# Tuning a minibinder against a plant ADF-H domain

The target is an ADF-H domain-containing protein from Mesangiospermae: MANAASGIDVHDDCKLRFLELKAKRTHRFIVYKIEEKQKQVVVEKVACLPADECRYAIYDFDFVTAENCQKSMIFFIAWCLDIAKVRSKMIYASSKDRFKRELDGIQVELQATDPTEMDLDVFRSRAN

The starting design is a 76-residue minibinder: QKRKYDFFDEDDEELFEIFKAIFEDADREGKEKFVKKQKSFGISIEDLYYFAIEFYEKYPVDEEKLLEFLDFLEQQ

Backbone model:
Amino acid sequence: MANAASGIDVHDDCKLRFLELKAKRTHRFIVYKIEEKQKQVVVEKVACLPADECRYAIYDFDFVTAENCQKSMIFFIAWCLDIAKVRSKMIYASSKDRFKRELDGIQVELQATDPTEMDLDVFRSRAN
Amino acid sequence: QKRKYDFFDEDDEELFEIFKAIFEDADREGKEKFVKKQKSFGISIEDLYYFAIEFYEKYPVDEEKLLEFLDFLEQQ
């Protein structure tokens, strides 16, 4: 099968920040951005996801099961809302699988095309 | 719709390589997987069709392979 993946590489900080999240659990959210000029995915230091741009994100979701057990699950989120540029969506779509291969231990994958898909009920339903 | 369809940037080597690989190298199964992934990101068949035409106008590739890909998209 011909390769449809982009040539976007992954900056070392992406894996290092992810490993830190898994080990320390001191932060629960990492945002990643494709830097097109450098042709690589990098960690981005932001408080929230932009409405009109694409990003990848890791979210460490903590919850309590129906049996009162504390659990956490690591979500990979592909954030590409409808108003994002189509060319950006194509680059992110074509870079996703390679980037995910650098992040061992993702348990759930979400494709977020609407801001309302980033809520606790969605995360809980996907955690099971 | 003008907001959804951007011209390819001259520096957009990554989109060039993606579309070139699909036009020239992918078999039918590969093209189907590509389209499925694009649709999961909210990219329509119409989006792919117009971007393929725009890509060819800016970055000449094998015209026969482009036409094969456009025919494939019309069947999706």

The site centers on a helical stretch of the target from V86 to D97, where nonpolar V86, M90, I91 and A93 lie among charged R87, K89, K96 and D97. Strands bearing K39, A78, C80 and Q111 border it, as do loops bearing S6, I8 and E36. The binder meets this surface with three helices and the adjoining loops.

All structures and binding effects here are inferred by computation, not observed in experiments. Each candidate makes one or more substitutions in the working design, meaning the best binder so far.

## S40->Q

Should we keep or toss S40->Q? Either would do, as predicted binding is about the same. Serine, in the binder's second helix, only grazes target Q111 and T113. The longer glutamine hydrogen-bonds to target K96, but binder F34, K37 and D47 lose packing contacts, which may cancel the benefit. Serine stays.

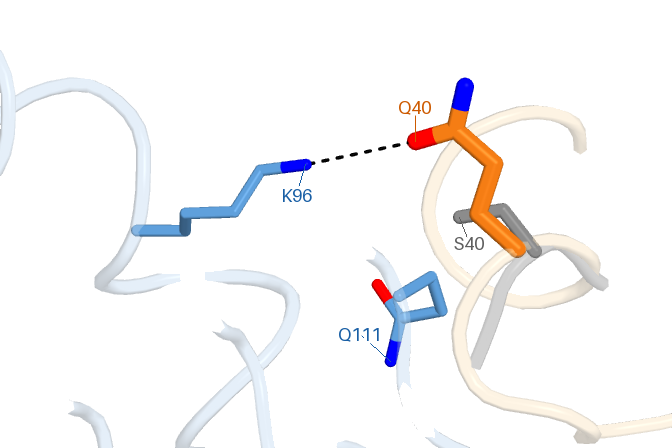
S40->Q beside target K96 and Q111, with the old side chain in gray, the new one in orange and target residues in blue. In every panel, a dashed line is a polar contact in that particular model; the text counts only contacts that most of the models share.

## F51->Y

Could F51->Y boost affinity for the target? No, modelled binding stays level. Either ring in the third helix rests against target V86 and M90, and the added hydroxyl finds no target partner. Elsewhere, binder E14 loses its bonds to target G7 and K39 without evident cost. The substitution is not adopted.

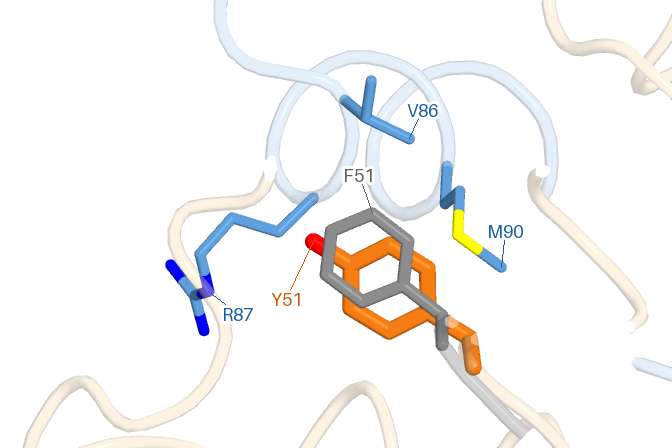
F51->Y with target V86, R87 and M90.

## K37->E

Would K37->E outcompete the working design? Yes, it is predicted to. Lysine in the second helix touches target A93 and pairs with target D97. Glutamate keeps the A93 contact and forms a salt bridge with target K96, while binder K33 takes over D97. This rearranged pairing seems to outweigh placing an acid near target D97 and E109. E37 is carried forward.

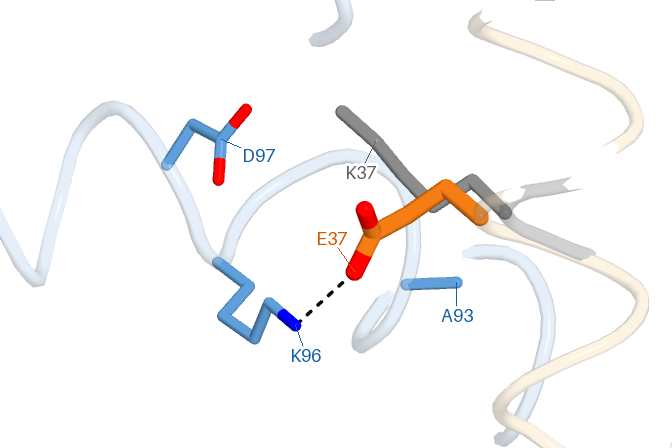
K37->E with target A93, K96 and D97.

## I43->V

Is I43->V one to keep or to toss? Keep it, since computed binding improves. Both residues, in the loop between the second and third helices, lie against target K89 and M90. With valine, binder Q38 gains a hydrogen bond to the backbone of target M90, so the smaller side chain may let its neighbors settle better. V43 joins the working design.

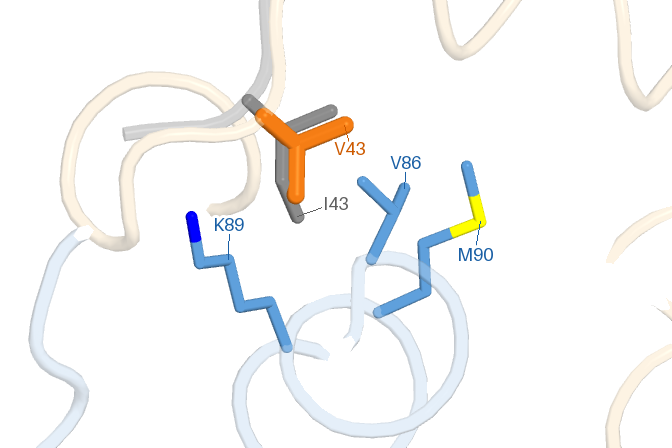
I43->V beside target V86, K89 and M90.

## Y56->K

Could Y56->K strengthen binding? Yes, the prediction is that it does. Neither tyrosine nor lysine at this third-helix position makes a lasting contact with the target, so the contacts do not explain the gain. K56 is retained.

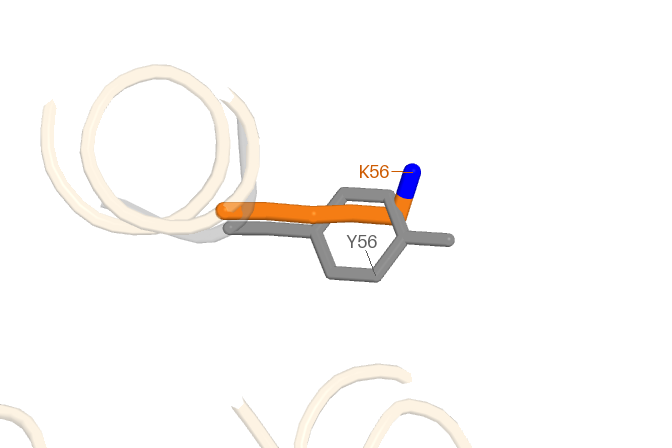
Y56->K, with no target residue near enough to be drawn.

## F41->M

Would F41->M beat the working design to the target? No, it is predicted to lose by a wide margin. Phenylalanine in the second helix nestles among target A78, C80, Y92, A93, K96 and Q111. Methionine no longer reaches K96 or Q111, and binder E37 loses its salt bridge to target K96, although binder S40 gains a hydrogen bond there. A flexible chain probably fills this pocket less well than a broad, rigid ring. F41 stays.

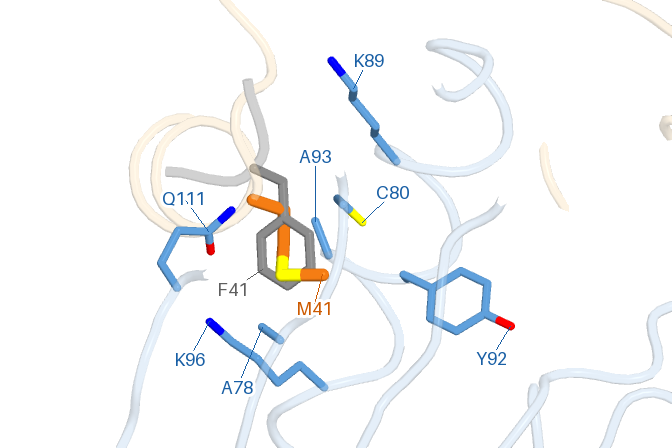
F41->M among target A78, C80, K89, Y92, A93, K96 and Q111.

## D11->N

Keep or toss D11->N? Toss it, because modelled binding worsens. This loop residue has a backbone hydrogen bond with target R87 in both versions, so no lost contact accounts for the result. Removing a negative charge near that arginine may weaken a longer-range attraction.

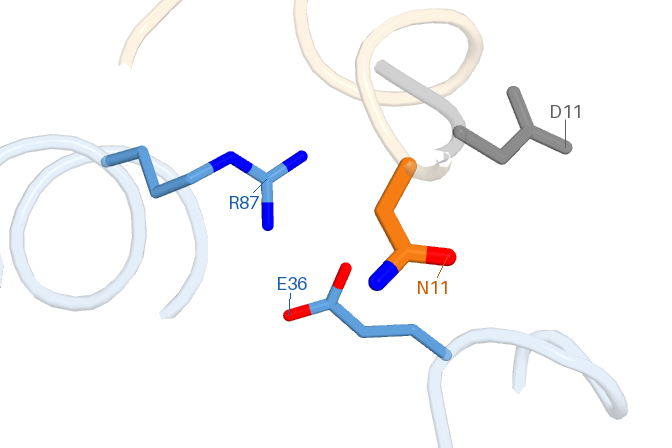
D11->N near target E36 and R87.

## E10->D/D47->F

Could E10->D/D47->F raise affinity? No, the pair is expected to reduce it. Loop position 10 has no stable target contact with either acid, and position 47 in the third helix meets target V86 before and after. Binder V43 gains contact with V86, but binder Y5 loses it, and binder D6 and E14 lose contacts with target K85 and G7, respectively. The bulky ring may disturb its neighbors, though neither substitution is tested alone. Both are dropped.

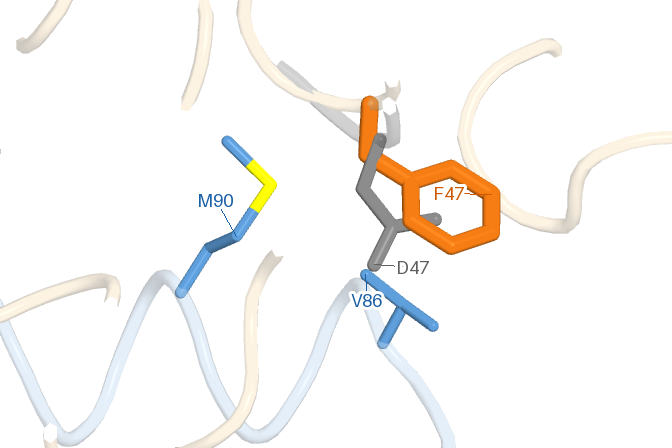
D47->F with target V86 and M90.

## I18->L

Would I18->L win a contest with the working design? No, it is predicted to lose. Isoleucine in the first helix sits against target S6 and S94, whereas leucine keeps S94 and trades S6 for A4 and A5. Binder F7 and E14 gain contacts, while binder D6 loses its salt bridge to target K85. The two side chains are the same size, which suggests that the position of the branch matters. I18 remains.

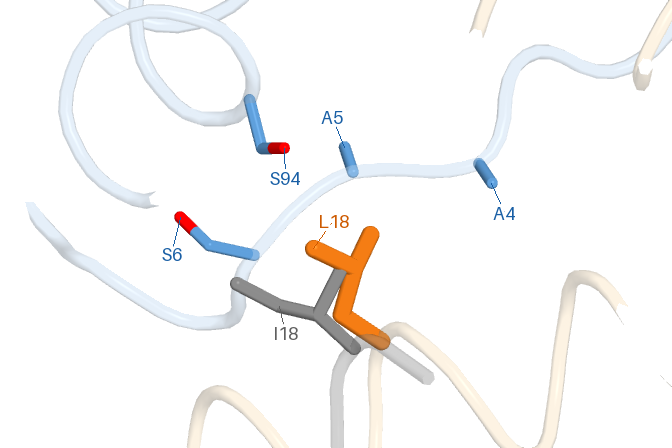
I18->L with target A4, A5, S6 and S94.

## S40->N

Is S40->N worth keeping? It hardly matters, as computed binding is essentially unchanged. Asparagine, like serine, is neutral and polar and only brushes target Q111 and T113. The working design keeps serine.

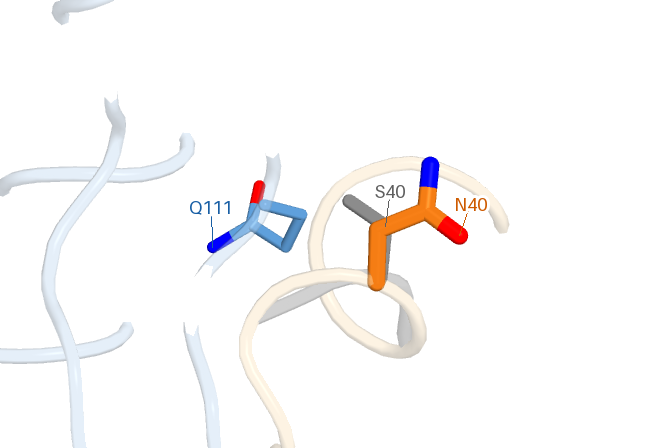
S40->N beside target Q111.

## S40->D

Could S40->D tighten binding? No, it weakens binding in the model. Aspartate has just as little contact with target Q111 and T113. Binder F7 gains packing against target M90, but the salt bridges from binder D6, D12 and E37 to target K85, R87 and K96 disappear. The added charge may unsettle those pairings, and the substitution is discarded.

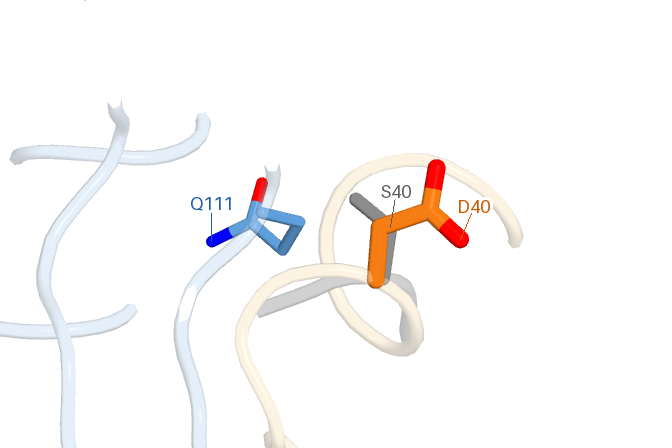
S40->D beside target Q111.

## E14->I/F51->V

Would E14->I/F51->V outcompete the working design? Yes, the prediction puts it ahead. In the first helix, glutamate touches target G7 and I8 and hydrogen-bonds to the G7 backbone. Isoleucine instead fits against target I8, E36 and I91, while binder L15 gives up I91. At position 51, valine keeps only M90 of the ring's contacts with target V86, R87 and M90, and binder F7 replaces binder Y5 against V86.

A nonpolar side chain plausibly suits the patch around target I8 and I91, but the credit belongs to the pair. Both substitutions are carried forward.

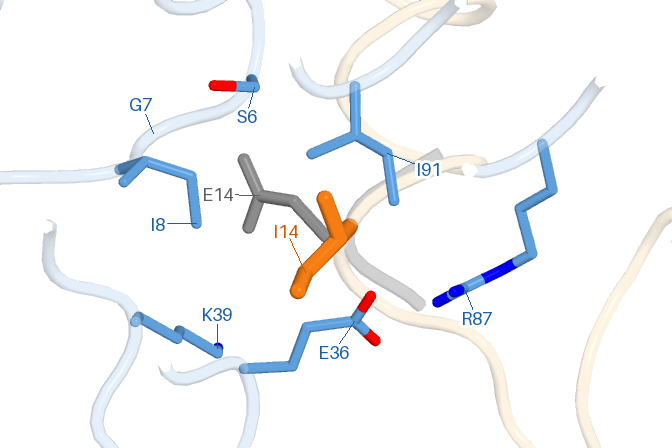
E14->I among target S6, G7, I8, E36, K39, R87 and I91.

## S40->K

Keep or toss S40->K? Either, since predicted binding holds steady. In place of serine's glancing contacts, lysine puts a positive charge near target K96. Its flexible chain may soften the repulsion by turning toward water. Serine stays in place.

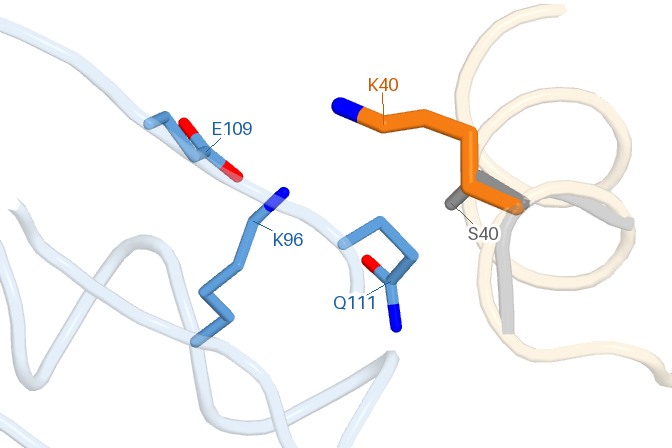
S40->K with target K96, E109 and Q111.

## F7->Y

Could F7->Y improve affinity? No, computed binding stays about level. Both aromatic rings reach from the binder's opening loop to target V86, and the hydroxyl adds no new interaction with the target. F7 is retained.

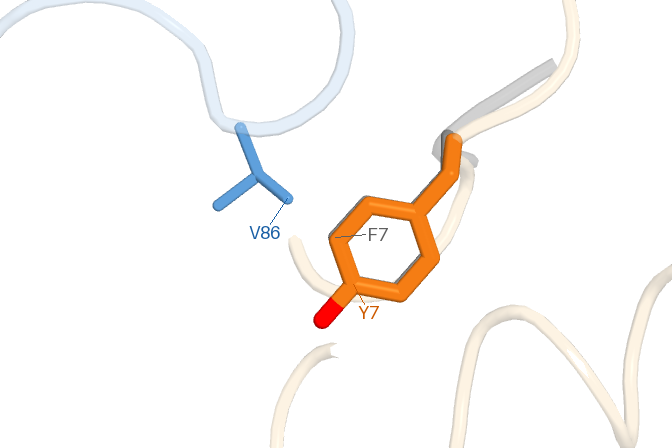
F7->Y beside target V86.

## V43->F

Would V43->F displace the working design from the target? No, it is predicted to bind far more weakly. Phenylalanine adds target V86 to valine's contacts with K89 and M90. However, binder D47 loses V86, and binder Q38 loses the hydrogen bond to the target M90 backbone that appeared with valine. The ring may wedge this region apart even while touching more of it. V43 stays.

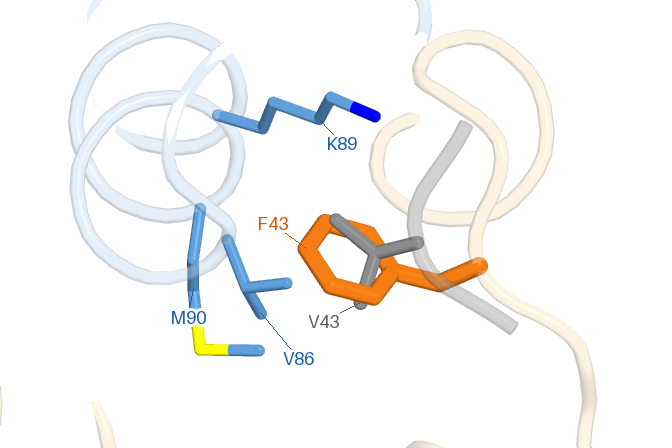
V43->F with target V86, K89 and M90.

## I14->F/Q38->K

Should I14->F/Q38->K be kept or tossed? Tossed, as modelled binding falls sharply. Phenylalanine retains isoleucine's partners and adds target S6 and K39. In the second helix, lysine still touches target M90, still hydrogen-bonds to S94 and adds A93, but it lacks glutamine's bond to the M90 backbone. Binder K33 also loses its salt bridge to target D97. Crowding at position 14 or a partly buried charge at 38 could be responsible, and this candidate cannot separate them.

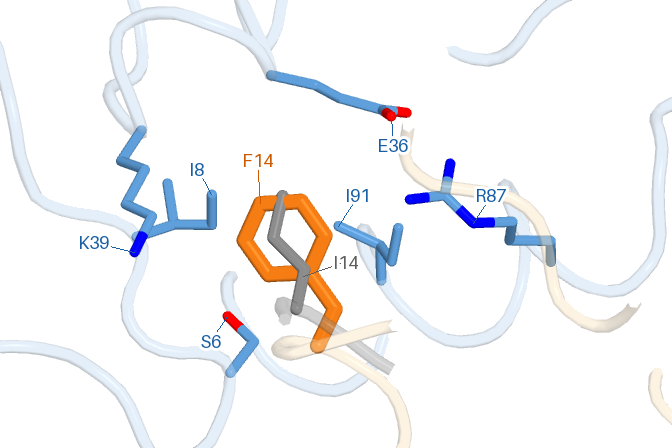
I14->F among target S6, I8, E36, K39, R87 and I91.

## D9->Q

Could D9->Q boost binding? No, it is expected to stay much the same. The loop aspartate forms a salt bridge with target R87 but also lies near acidic target E36. Glutamine still leans on R87 and gives up both the attraction and the repulsion, which may balance out. D9 remains.

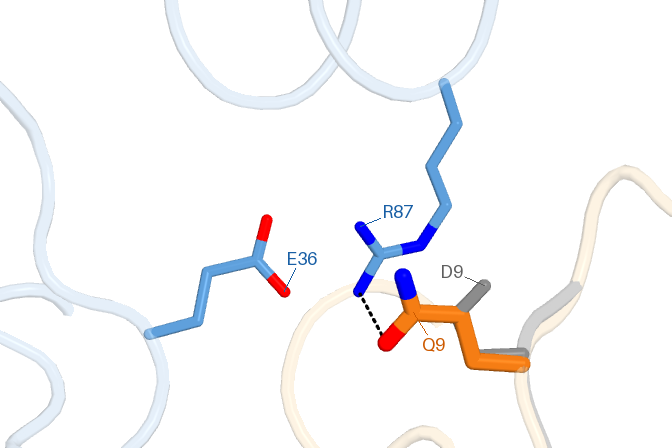
D9->Q near target E36 and R87.

## E37->H

Would E37->H outcompete the working design? Probably not, as they look evenly matched in the prediction. By now, binder E37 sits near the like charge of target D97 and no longer bridges to target K96. Histidine merely skims target A93 and D97. The earlier gain may therefore owe more to removing lysine than to adding an acid. E37 stays.

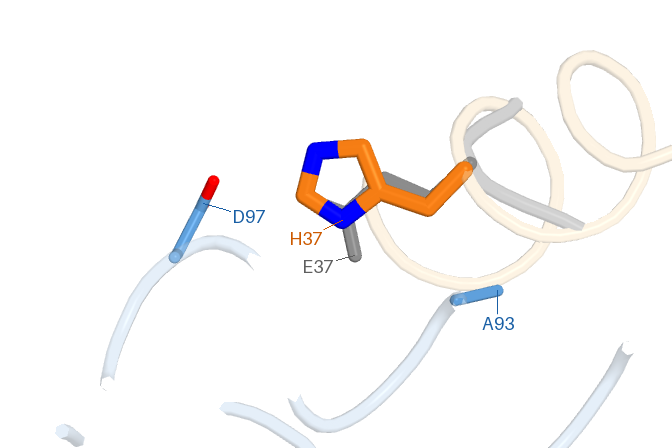
E37->H with target A93 and D97.

## F7->Y/D9->E

Keep or toss F7->Y/D9->E? Either, because computed binding is about equal. Tyrosine preserves the contact with target V86, and glutamate reproduces aspartate's salt bridge to target R87 and its closeness to target E36. Both loop substitutions conserve the existing chemistry, and neither is adopted.

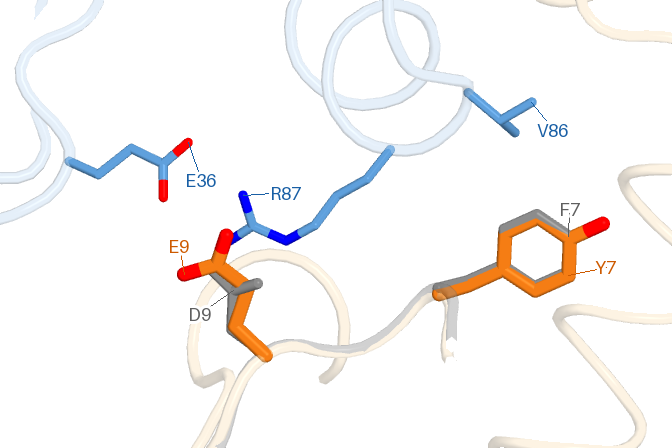
F7->Y/D9->E with target E36, V86 and R87.

## K37->E/I43->V/Y56->K/E14->I/F51->V

The best design overall combines these substitutions: QKRKYDFFDEDDEILFEIFKAIFEDADREGKEKFVKEQKSFGVSIEDLYYVAIEFKEKYPVDEEKLLEFLDFLEQQ

It is predicted to bind far better than the starting design, and its interface is modelled with confidence.

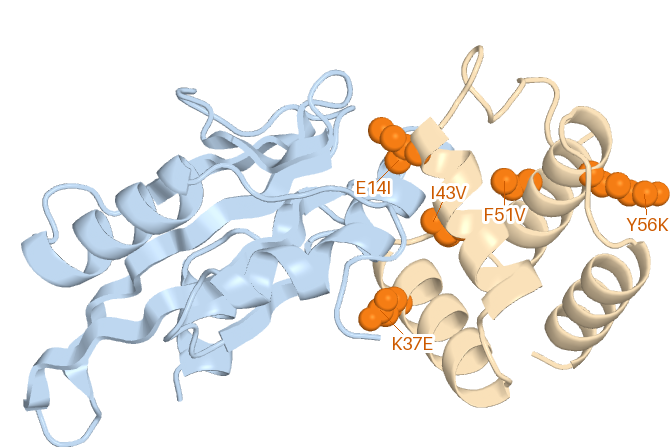
The whole final complex, with the target in pale blue, the binder in pale orange and side chains that differ from the start as orange spheres.

## What this target wants from a binder

The predictions favor a closely fitted nonpolar core. Binder F41 supplies an aromatic ring to the pocket around target C80, Y92 and A93, while binder L15, F19, V43, L48 and V51 surround target M90. Position 43 does best with small, branched valine, and position 18 prefers isoleucine to leucine. Isoleucine at 14 is favored together with valine at 51. Within this core, binder Q38 provides hydrogen bonds to target S94 and the M90 backbone.

At the rim, the favored design sets binder D9 and D12 against target R87, binder E13 against target K39, and binder K33 against target D97. Aspartate is preferred to asparagine at binder position 11, and glutamate to lysine at 37, where histidine also serves. Lysine at 56 helps for reasons the contacts do not reveal. Positions 7, 9 and 40 tolerate some variation.

The predictions argue most strongly against methionine at 41, a bulky ring at 43, and F14 combined with K38. They also disfavor aspartate at 40 and D10 combined with F47. On this surface, a side chain that leaves its neighbors' hydrogen bonds and salt bridges intact often seems worth more than a larger one that touches more of the target.